# Antibody Fv variants against a Fusobacterium single-stranded DNA-binding protein

Target, the single-stranded DNA-binding protein from Fusobacterium: MNIVTLIGRLTKDPEVKFGNNGKAYARFTLAITRTLNKEEADFINCVAFGKTAELIGEYLKKGNKLGLVGRLQVGSYEKDGEKRLTTDVIVDYIEFLESKSESSTSNEGKKEISKKSEEIPYEDDDEFPF

Starting Fv, numbered sequentially along each chain: VH: EVQLQQSGAELARPGASVKLSCKASGYDFTFYETQWVKQRPGQGLEWIGAINPLFDTARYIQNFKGKATLTADKSSSTAYMQLSSLASEDSAVYYCARTRGLGNDFDMDYWGQGTSVTVSS VL: DIVMTQSPASLSMAIGEKVTIRCITSTDVKRYLNWYQQKPGEPPKLLISEANTLQPGVPSRFSSSGYGTDFVFTIENMLSEDVADYYCLQDYSLPLTFGGGTKLEIK

The predicted pose of the binder on its target:
Amino acid sequence: MNIVTLIGRLTKDPEVKFGNNGKAYARFTLAITRTLNKEEADFINCVAFGKTAELIGEYLKKGNKLGLVGRLQVGSYEKDGEKRLTTDVIVDYIEFLESKSESSTSNEGKKEISKKSEEIPYEDDDEFPF
Amino acid sequence: EVQLQQSGAELARPGASVKLSCKASGYDFTFYETQWVKQRPGQGLEWIGAINPLFDTARYIQNFKGKATLTADKSSSTAYMQLSSLASEDSAVYYCARTRGLGNDFDMDYWGQGTSVTVSS
Amino acid sequence: DIVMTQSPASLSMAIGEKVTIRCITSTDVKRYLNWYQQKPGEPPKLLISEANTLQPGVPSRFSSSGYGTDFVFTIENMLSEDVADYYCLQDYSLPLTFGGGTKLEIK
Repeated sequence: MNIVTLIGRLTKDPEVKFGNNGKAYARFTLAITRTLNKEEADFINCVAFGKTAELIGEYLKKGNKLGLVGRLQVGSYEKDGEKRLTTDVIVDYIEFLESKSESSTSNEGKKEISKKSEEIPYEDDDEFPF
Repeated sequence: EVQLQQSGAELARPGASVKLSCKASGYDFTFYETQWVKQRPGQGLEWIGAINPLFDTARYIQNFKGKATLTADKSSSTAYMQLSSLASEDSAVYYCARTRGLGNDFDMDYWGQGTSVTVSS
Repeated sequence: DIVMTQSPASLSMAIGEKVTIRCITSTDVKRYLNWYQQKPGEPPKLLISEANTLQPGVPSRFSSSGYGTDFVFTIENMLSEDVADYYCLQDYSLPLTFGGGTKLEIK
């Protein structure tokens, strides 16, 4: 069994590209606060395809909260005779977890702490597709 | 084998509540959404909402906000829908269905047998 | 909410004829349009996902095409076993919305 479940926030606006067959893919990184040390985060590289990638590109921005289920994929490549390992979470599906009261944070790559931002835009009543 | 076993037929009075169940087997219930669909006699299909047991999130079509409450019990692999303030228009067959799960497809690939709810004065 | 307009509401066809059902969406759903078949006393059955992808075990006489807002479902060479109600469903965004259905009968 190879299952990864994550809840975290995007470290930057996601990039979506389309392959030669027209299928979308998106690469993004989640910042996940560590349970034993809330001042630290893990940065997990994720890859999504198809509809999930399109949804990520259309509806998510830096700082938005996201839940996902996926699997861990370890790959390798050779450069200058050296084998290098890569690790990605291949996303099976996502859940939008952003709420109106928590949207529009400017703090990138870090967990929001303490004070609620009062400049959170009212016009960001984002209607996530699910 | 994937199966969704729904609870038995319900007969209720106007204003009452009923709680319908949908027991999943043959797959890991926690990692799949369960959808709920209404069909009145001789009528079309109407989506009610979905529950995600992993993230404990529920989504509803507007007409069912306040009418339906979706919950899930991961330990028993069972989804529930409570219908409140029953009226004659709530008389229908109610289906649960599993989302296919991959790629954020909301395809309903496996369906329960349906539960008939009859509201009589 | 995305409004789904499915036509015709009912259809009588002879065995061997071509069945055509249309589904029009109020907004762009890209390819995220599915087709379900429901026989009397049974739950719906998924036939086609993502506009044109047949599900395993679905006969090749069933097909669908379209993108965006205008979709067509086709049965080549209708058989008596194809008598059912047919529904389109968009799954691009929540809430999920069904078309009004098409009742298919033998003429």

All structures and outcomes described here came from computation, and no affinity was measured.

## Heavy p.Leu54His and p.Asn104Tyr

Heavy Leu54 in CDR-H2 rested against target Thr5. Heavy Asn104 in CDR-H3 hydrogen-bonded to target Lys51, Thr52 and the Ile94 backbone, and lay among Leu55, Tyr93 and Phe130. Replacing both made the modelled interaction much weaker, and the starting Fv remained the working design. The variant could not be placed reliably. Tyrosine may have been too large for the asparagine's niche, although histidine could also have been responsible.

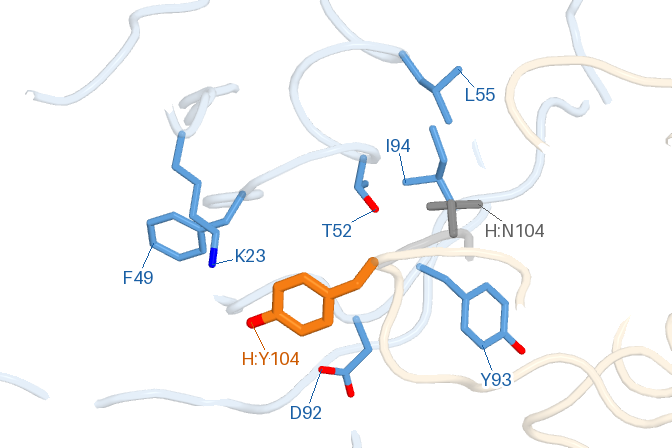
Heavy p.Asn104Tyr, laid onto the earlier pose near target Thr52, Leu55, Tyr93 and Ile94, with the old side chain gray, the new one orange and target residues blue. These views use one predicted model apiece and draw its polar contacts as dashes; only those that persist from model to model count as bonds in the text.

## Light p.Tyr32Gly and p.Tyr92Leu

Light Tyr32 in CDR-L1 lay against target Lys51 and hydrogen-bonded to Glu54, while light Tyr92 in CDR-L3 hydrogen-bonded to target Glu58. With glycine and leucine in their places, predicted binding weakened sharply, and the pair was dropped. No dependable pose emerged. Neither new side chain could donate a hydrogen bond, which probably left these glutamates less well partnered.

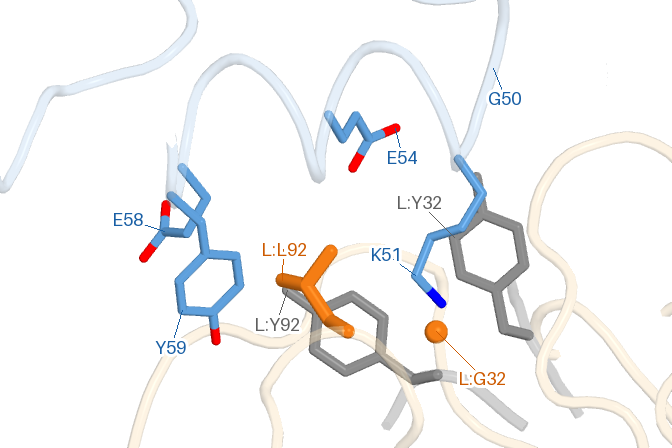
Light p.Tyr32Gly and p.Tyr92Leu with target Lys51, Glu54, Glu58 and Tyr59.

## Heavy p.Ala58Val and p.Asp105Asn

Heavy Ala58 in CDR-H2 had no consistent target contact, and heavy Asp105 in CDR-H3 only grazed target Lys51. The modelled interaction grew stronger, and both substitutions entered the working design. Heavy Val58 brushed target Pro121 and Glu123, heavy Asn105 still grazed Lys51, and heavy Thr57 now rested against target Glu95. These small changes did not clearly explain the gain, although removing a negative charge may have suited this acid-rich site.

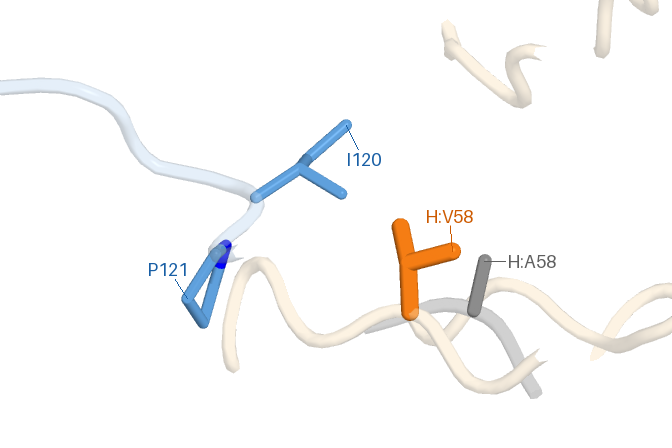
Heavy p.Ala58Val with target Ile120 and Pro121.

## Light p.Tyr92Arg

In the working design, light Tyr92 made only glancing contact with target Lys51, Glu58, Tyr59 and Pro129. Arginine strengthened the modelled interaction and was carried forward. It formed a salt bridge with target Glu58, suggesting that a long, positive side chain served this helical glutamate better than a neutral hydroxyl.

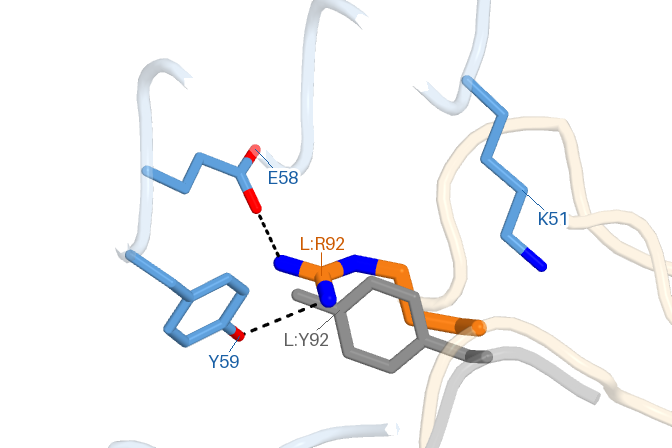
Light p.Tyr92Arg with target Lys51, Glu58 and Tyr59.

## Heavy p.Gly101Ile

Heavy Gly101 in CDR-H3 lay just within reach of target Asp92 and Tyr93. The isoleucine variant had a much weaker modelled interaction and was set aside. Heavy Ile101 packed against target Tyr93, but the pose moved. Heavy Glu33 and Phe55 gained contacts with Tyr93, whereas heavy Phe31 left target Thr5 and Val69, and heavy Asn104 lost its backbone hydrogen bond to target Thr52. The branched side chain apparently found room only by displacing established contacts.

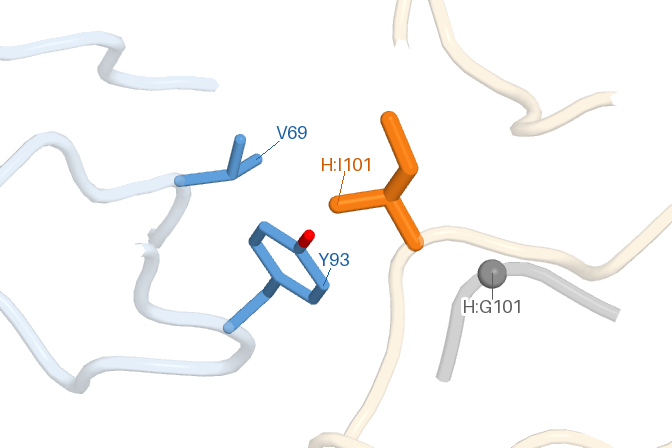
Heavy p.Gly101Ile with target Val69 and Tyr93, the old binder laid onto the new pose.

## Heavy p.Gly103Ser and p.Phe106Tyr

In CDR-H3, the backbone of heavy Gly103 hydrogen-bonded to target Thr52 and Asp92, and heavy Phe106 lay against target Phe130. Together, the substitutions weakened the modelled interaction, so the working design stood. Heavy Ser103 only skimmed target Asp92 and Tyr93, and heavy Tyr106 left Phe130 and brushed Lys51. Other heavy residues gained contacts with target Tyr93, but heavy Phe31, Leu102 and Asn104 lost contacts with target Val69, Asp92 and Thr52, respectively. The added tyrosine hydroxyl may have disturbed the packing, though its effect was not isolated.

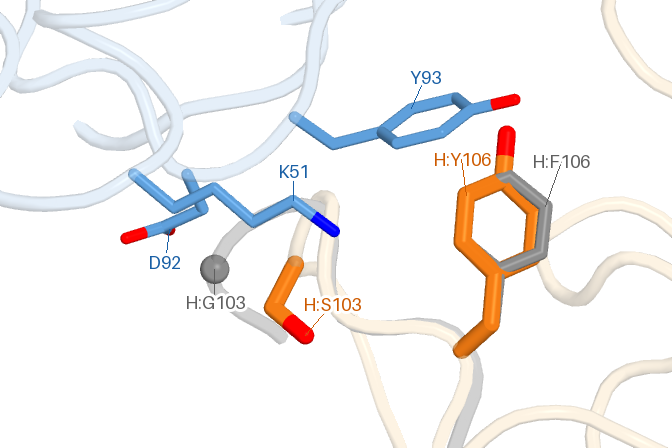
Heavy p.Gly103Ser and p.Phe106Tyr with target Lys51, Asp92 and Tyr93, the old binder laid onto the new pose.

## Heavy p.Asn104Thr and p.Asn105Trp

Heavy Asn104 linked target Lys51, Thr52 and Leu55 on the helix with Tyr93 and Ile94 on the strand, while heavy Asn105 hardly reached Lys51. Predicted binding was weaker in this variant, which was not kept. Both new residues packed against target Lys51 and Tyr93. Heavy Thr104 retained hydrogen bonds to Lys51 and Ile94 but lost Thr52 and Leu55. Heavy Gly103 also let go of target Thr52, and heavy Phe31 of Thr5. The extra aromatic surface seemingly could not replace the network around the asparagine.

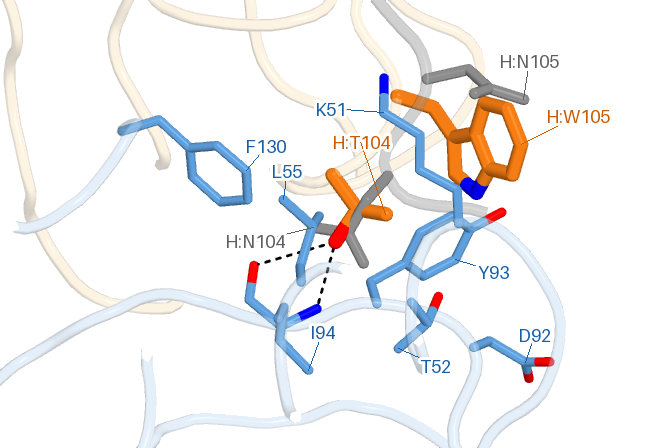
Heavy p.Asn104Thr and p.Asn105Trp with target Lys51, Thr52, Leu55, Tyr93 and Ile94, the old binder laid onto the new pose.

## Heavy p.Leu102Val and light p.Leu94Val

Heavy Leu102 in CDR-H3 rested on target Asp92. Light Leu94 in CDR-L3 lay against target Pro129 and Phe130, with a backbone hydrogen bond to Pro129. Shortening both left the modelled interaction essentially unchanged, and the leucines stayed. Heavy Val102 only brushed Asp92, and light Val94 kept Pro129 but lost Phe130. The lost packing probably contributed little.

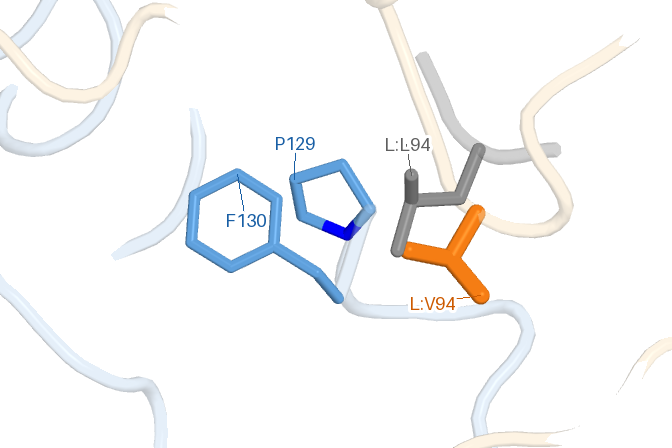
Light p.Leu94Val with target Pro129 and Phe130.

## Heavy p.Glu33Pro and p.Gly103Ser

Heavy Glu33 in CDR-H1 sat near the similarly charged target Glu95, and heavy Gly103 made backbone hydrogen bonds to target Thr52 and Asp92. A stronger modelled interaction resulted, and both substitutions joined the working design. Heavy Pro33 made no lasting target contact, and heavy Ser103 again only skimmed Asp92 and Tyr93. Heavy Asn52 gained a hydrogen bond to target Tyr93, while heavy Asn104 lost its backbone bond to target Thr52 and its packing against Ile94. Relief of charge repulsion was a plausible explanation. Serine had now appeared in both a weaker and a stronger variant, leaving its own effect uncertain.

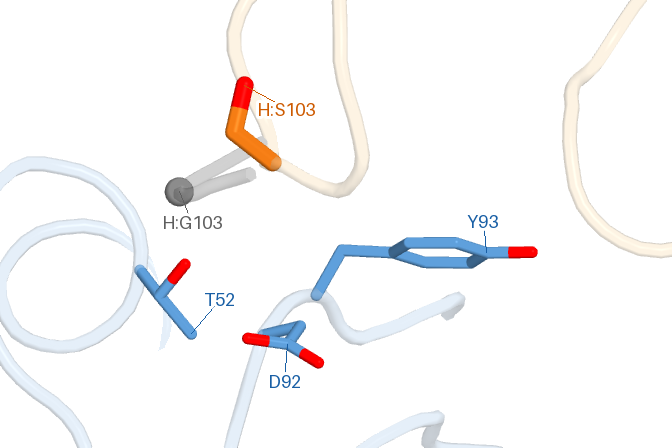
Heavy p.Gly103Ser with target Thr52, Asp92 and Tyr93.

## Light p.Asp91Asn and p.Leu94Tyr

In CDR-L3, light Asp91 held target Lys51 through a salt bridge and a backbone hydrogen bond, and light Leu94 contacted target Pro129 and Phe130. The modelled interaction became weaker, and neither substitution was retained. Light Tyr94 preserved the packing, and heavy Ser103 and Asn104 gained backbone hydrogen bonds. Light Asn91, however, kept only the backbone bond to Lys51, making the missing salt bridge the likelier cause.

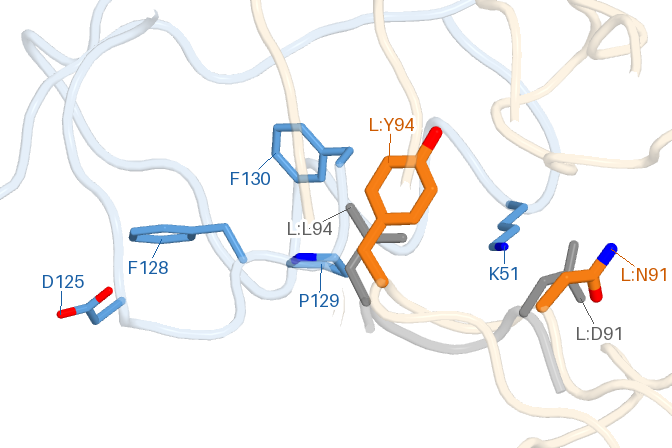
Light p.Asp91Asn and p.Leu94Tyr with target Lys51, Pro129 and Phe130.

## Heavy p.Thr57Arg and light p.Tyr32Glu

Heavy Thr57 in CDR-H2 hydrogen-bonded to target Glu95, and light Tyr32 lay against target Lys51 and Glu54, hydrogen-bonding to the latter. Introducing the two charges greatly weakened predicted binding, so the working design was unchanged. Heavy Arg57 formed a salt bridge with target Glu95 and reached Phe96, Leu97 and Tyr122, while light Glu32 paired with target Lys51. However, target Glu54 lost both the tyrosine hydrogen bond and its salt bridge with light Lys30, and heavy Phe31 left target Val69. Placing an acid near Glu54 may have cost more than the new ion pairs supplied.

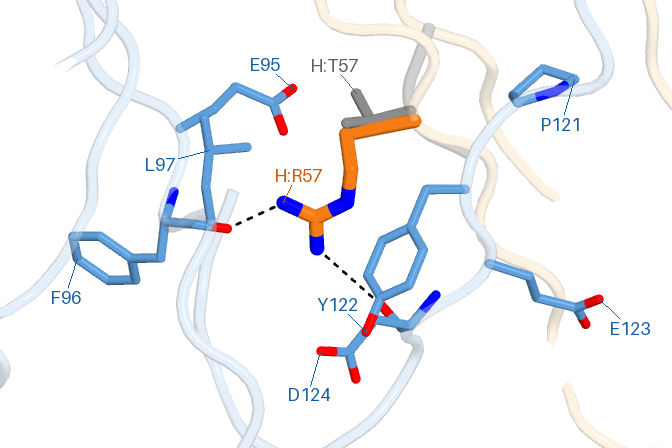
Heavy p.Thr57Arg with target Glu95, Phe96, Leu97 and Tyr122.

## Heavy p.Ser103Gly and light p.Arg92Tyr

Heavy Ser103 lightly touched target Asp92 and Tyr93, and light Arg92 formed a salt bridge with target Glu58. Restoring the starting residues gave a weaker modelled interaction, so serine and arginine stayed. Heavy Gly103 regained a backbone hydrogen bond to Asp92, and light Tyr92 hydrogen-bonded to Glu58. Loss of the salt bridge probably mattered, in agreement with the earlier gain from arginine alone.

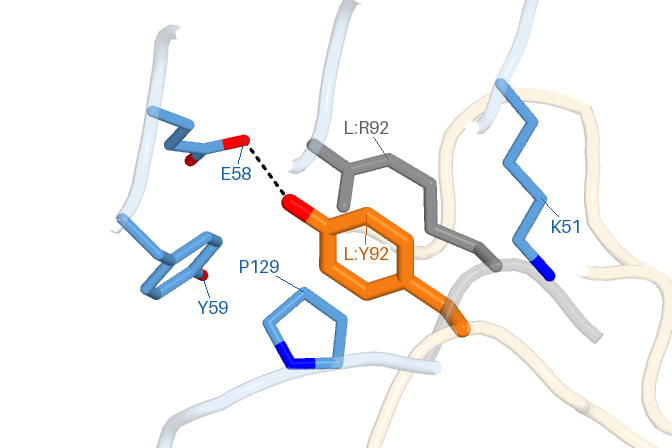
Light p.Arg92Tyr with target Lys51, Glu58, Tyr59 and Pro129.

## Light p.Lys30Thr

Light Lys30 in CDR-L1 formed salt bridges with target Glu54 and Glu58. Threonine weakened the modelled interaction and was not adopted. It made no persistent target contact, presumably because it lacked both the reach and the charge to engage these glutamates.

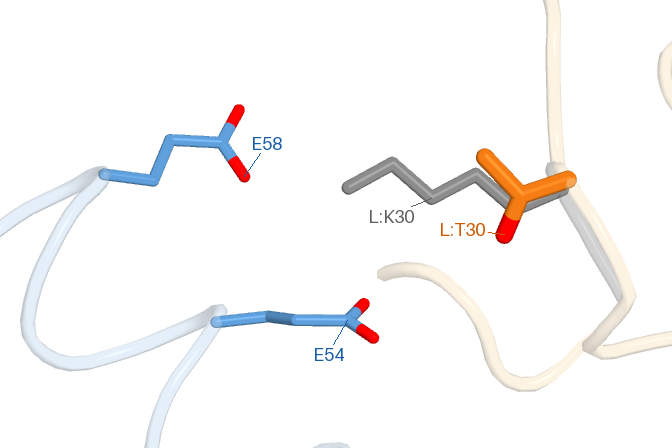
Light p.Lys30Thr with target Glu54 and Glu58.

## Heavy p.Phe55Tyr

Heavy Phe55 in CDR-H2 lay on the target's strands, against Ile7, Gly67, Leu68 and Glu95. With tyrosine, the modelled interaction was far weaker, and phenylalanine was kept. Heavy Tyr55 hydrogen-bonded to the backbones of target Leu6 and Leu68, but its packing against Leu68 disappeared, as did that of heavy Asn52 against target Glu95. The hydroxyl may have crowded a snug, largely nonpolar site, at a cost its hydrogen bonds did not repay.

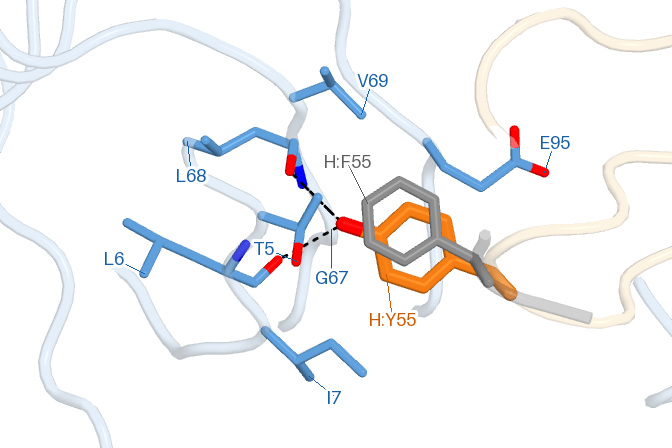
Heavy p.Phe55Tyr with target Leu6, Ile7, Gly67, Leu68 and Glu95.

## Best design and target preferences

The best design carried heavy p.Glu33Pro, p.Ala58Val, p.Gly103Ser and p.Asp105Asn, together with light p.Tyr92Arg. Its interface was modelled with confidence, and its predicted interaction was much stronger than that of the starting Fv.

Final Fv: VH: EVQLQQSGAELARPGASVKLSCKASGYDFTFYPTQWVKQRPGQGLEWIGAINPLFDTVRYIQNFKGKATLTADKSSSTAYMQLSSLASEDSAVYYCARTRGLSNNFDMDYWGQGTSVTVSS VL: DIVMTQSPASLSMAIGEKVTIRCITSTDVKRYLNWYQQKPGEPPKLLISEANTLQPGVPSRFSSSGYGTDFVFTIENMLSEDVADYYCLQDRSLPLTFGGGTKLEIK

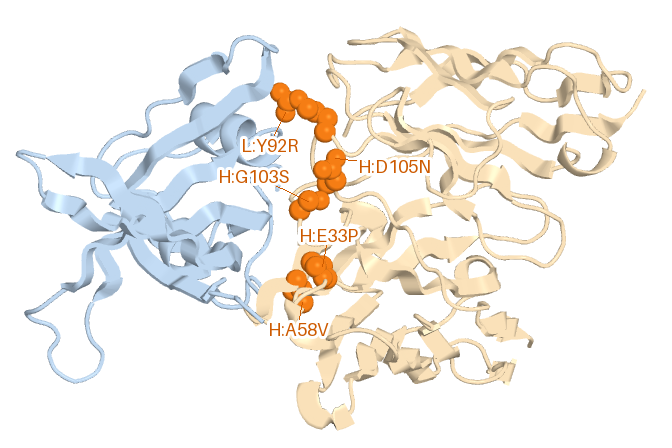
The final complex, with the target pale blue, the binder pale orange and side chains that differ from the start as orange spheres.

Along the target's helix, the predictions favored complementary charges, with light Lys30 and Arg92 facing target Glu54 and Glu58, and light Asp91 facing target Lys51. Both variants lacking light Tyr32, which spanned Lys51 and Glu54, fared poorly, although each carried another substitution.

On the target's strands, they favored nonpolar rings, with heavy Phe55 against target Ile7, Gly67 and Leu68, and heavy Phe31 against Ile3, Thr5 and Val69. Between helix and strand, they favored a small heavy Gly101 and, on evidence from paired substitutions, the compact amide of heavy Asn104. Neutral residues at heavy 33, near target Glu95, and at heavy 105 accompanied gains, while heavy 102 and light 94 tolerated valine.

The predictions argued against bulk at heavy 101, a hydroxyl on the ring at heavy 55 and loss of the light chain's salt bridges. More tentatively, they disfavored acidic side chains beside target Glu54 or Glu95. New contacts often failed to help when established ones were lost in exchange.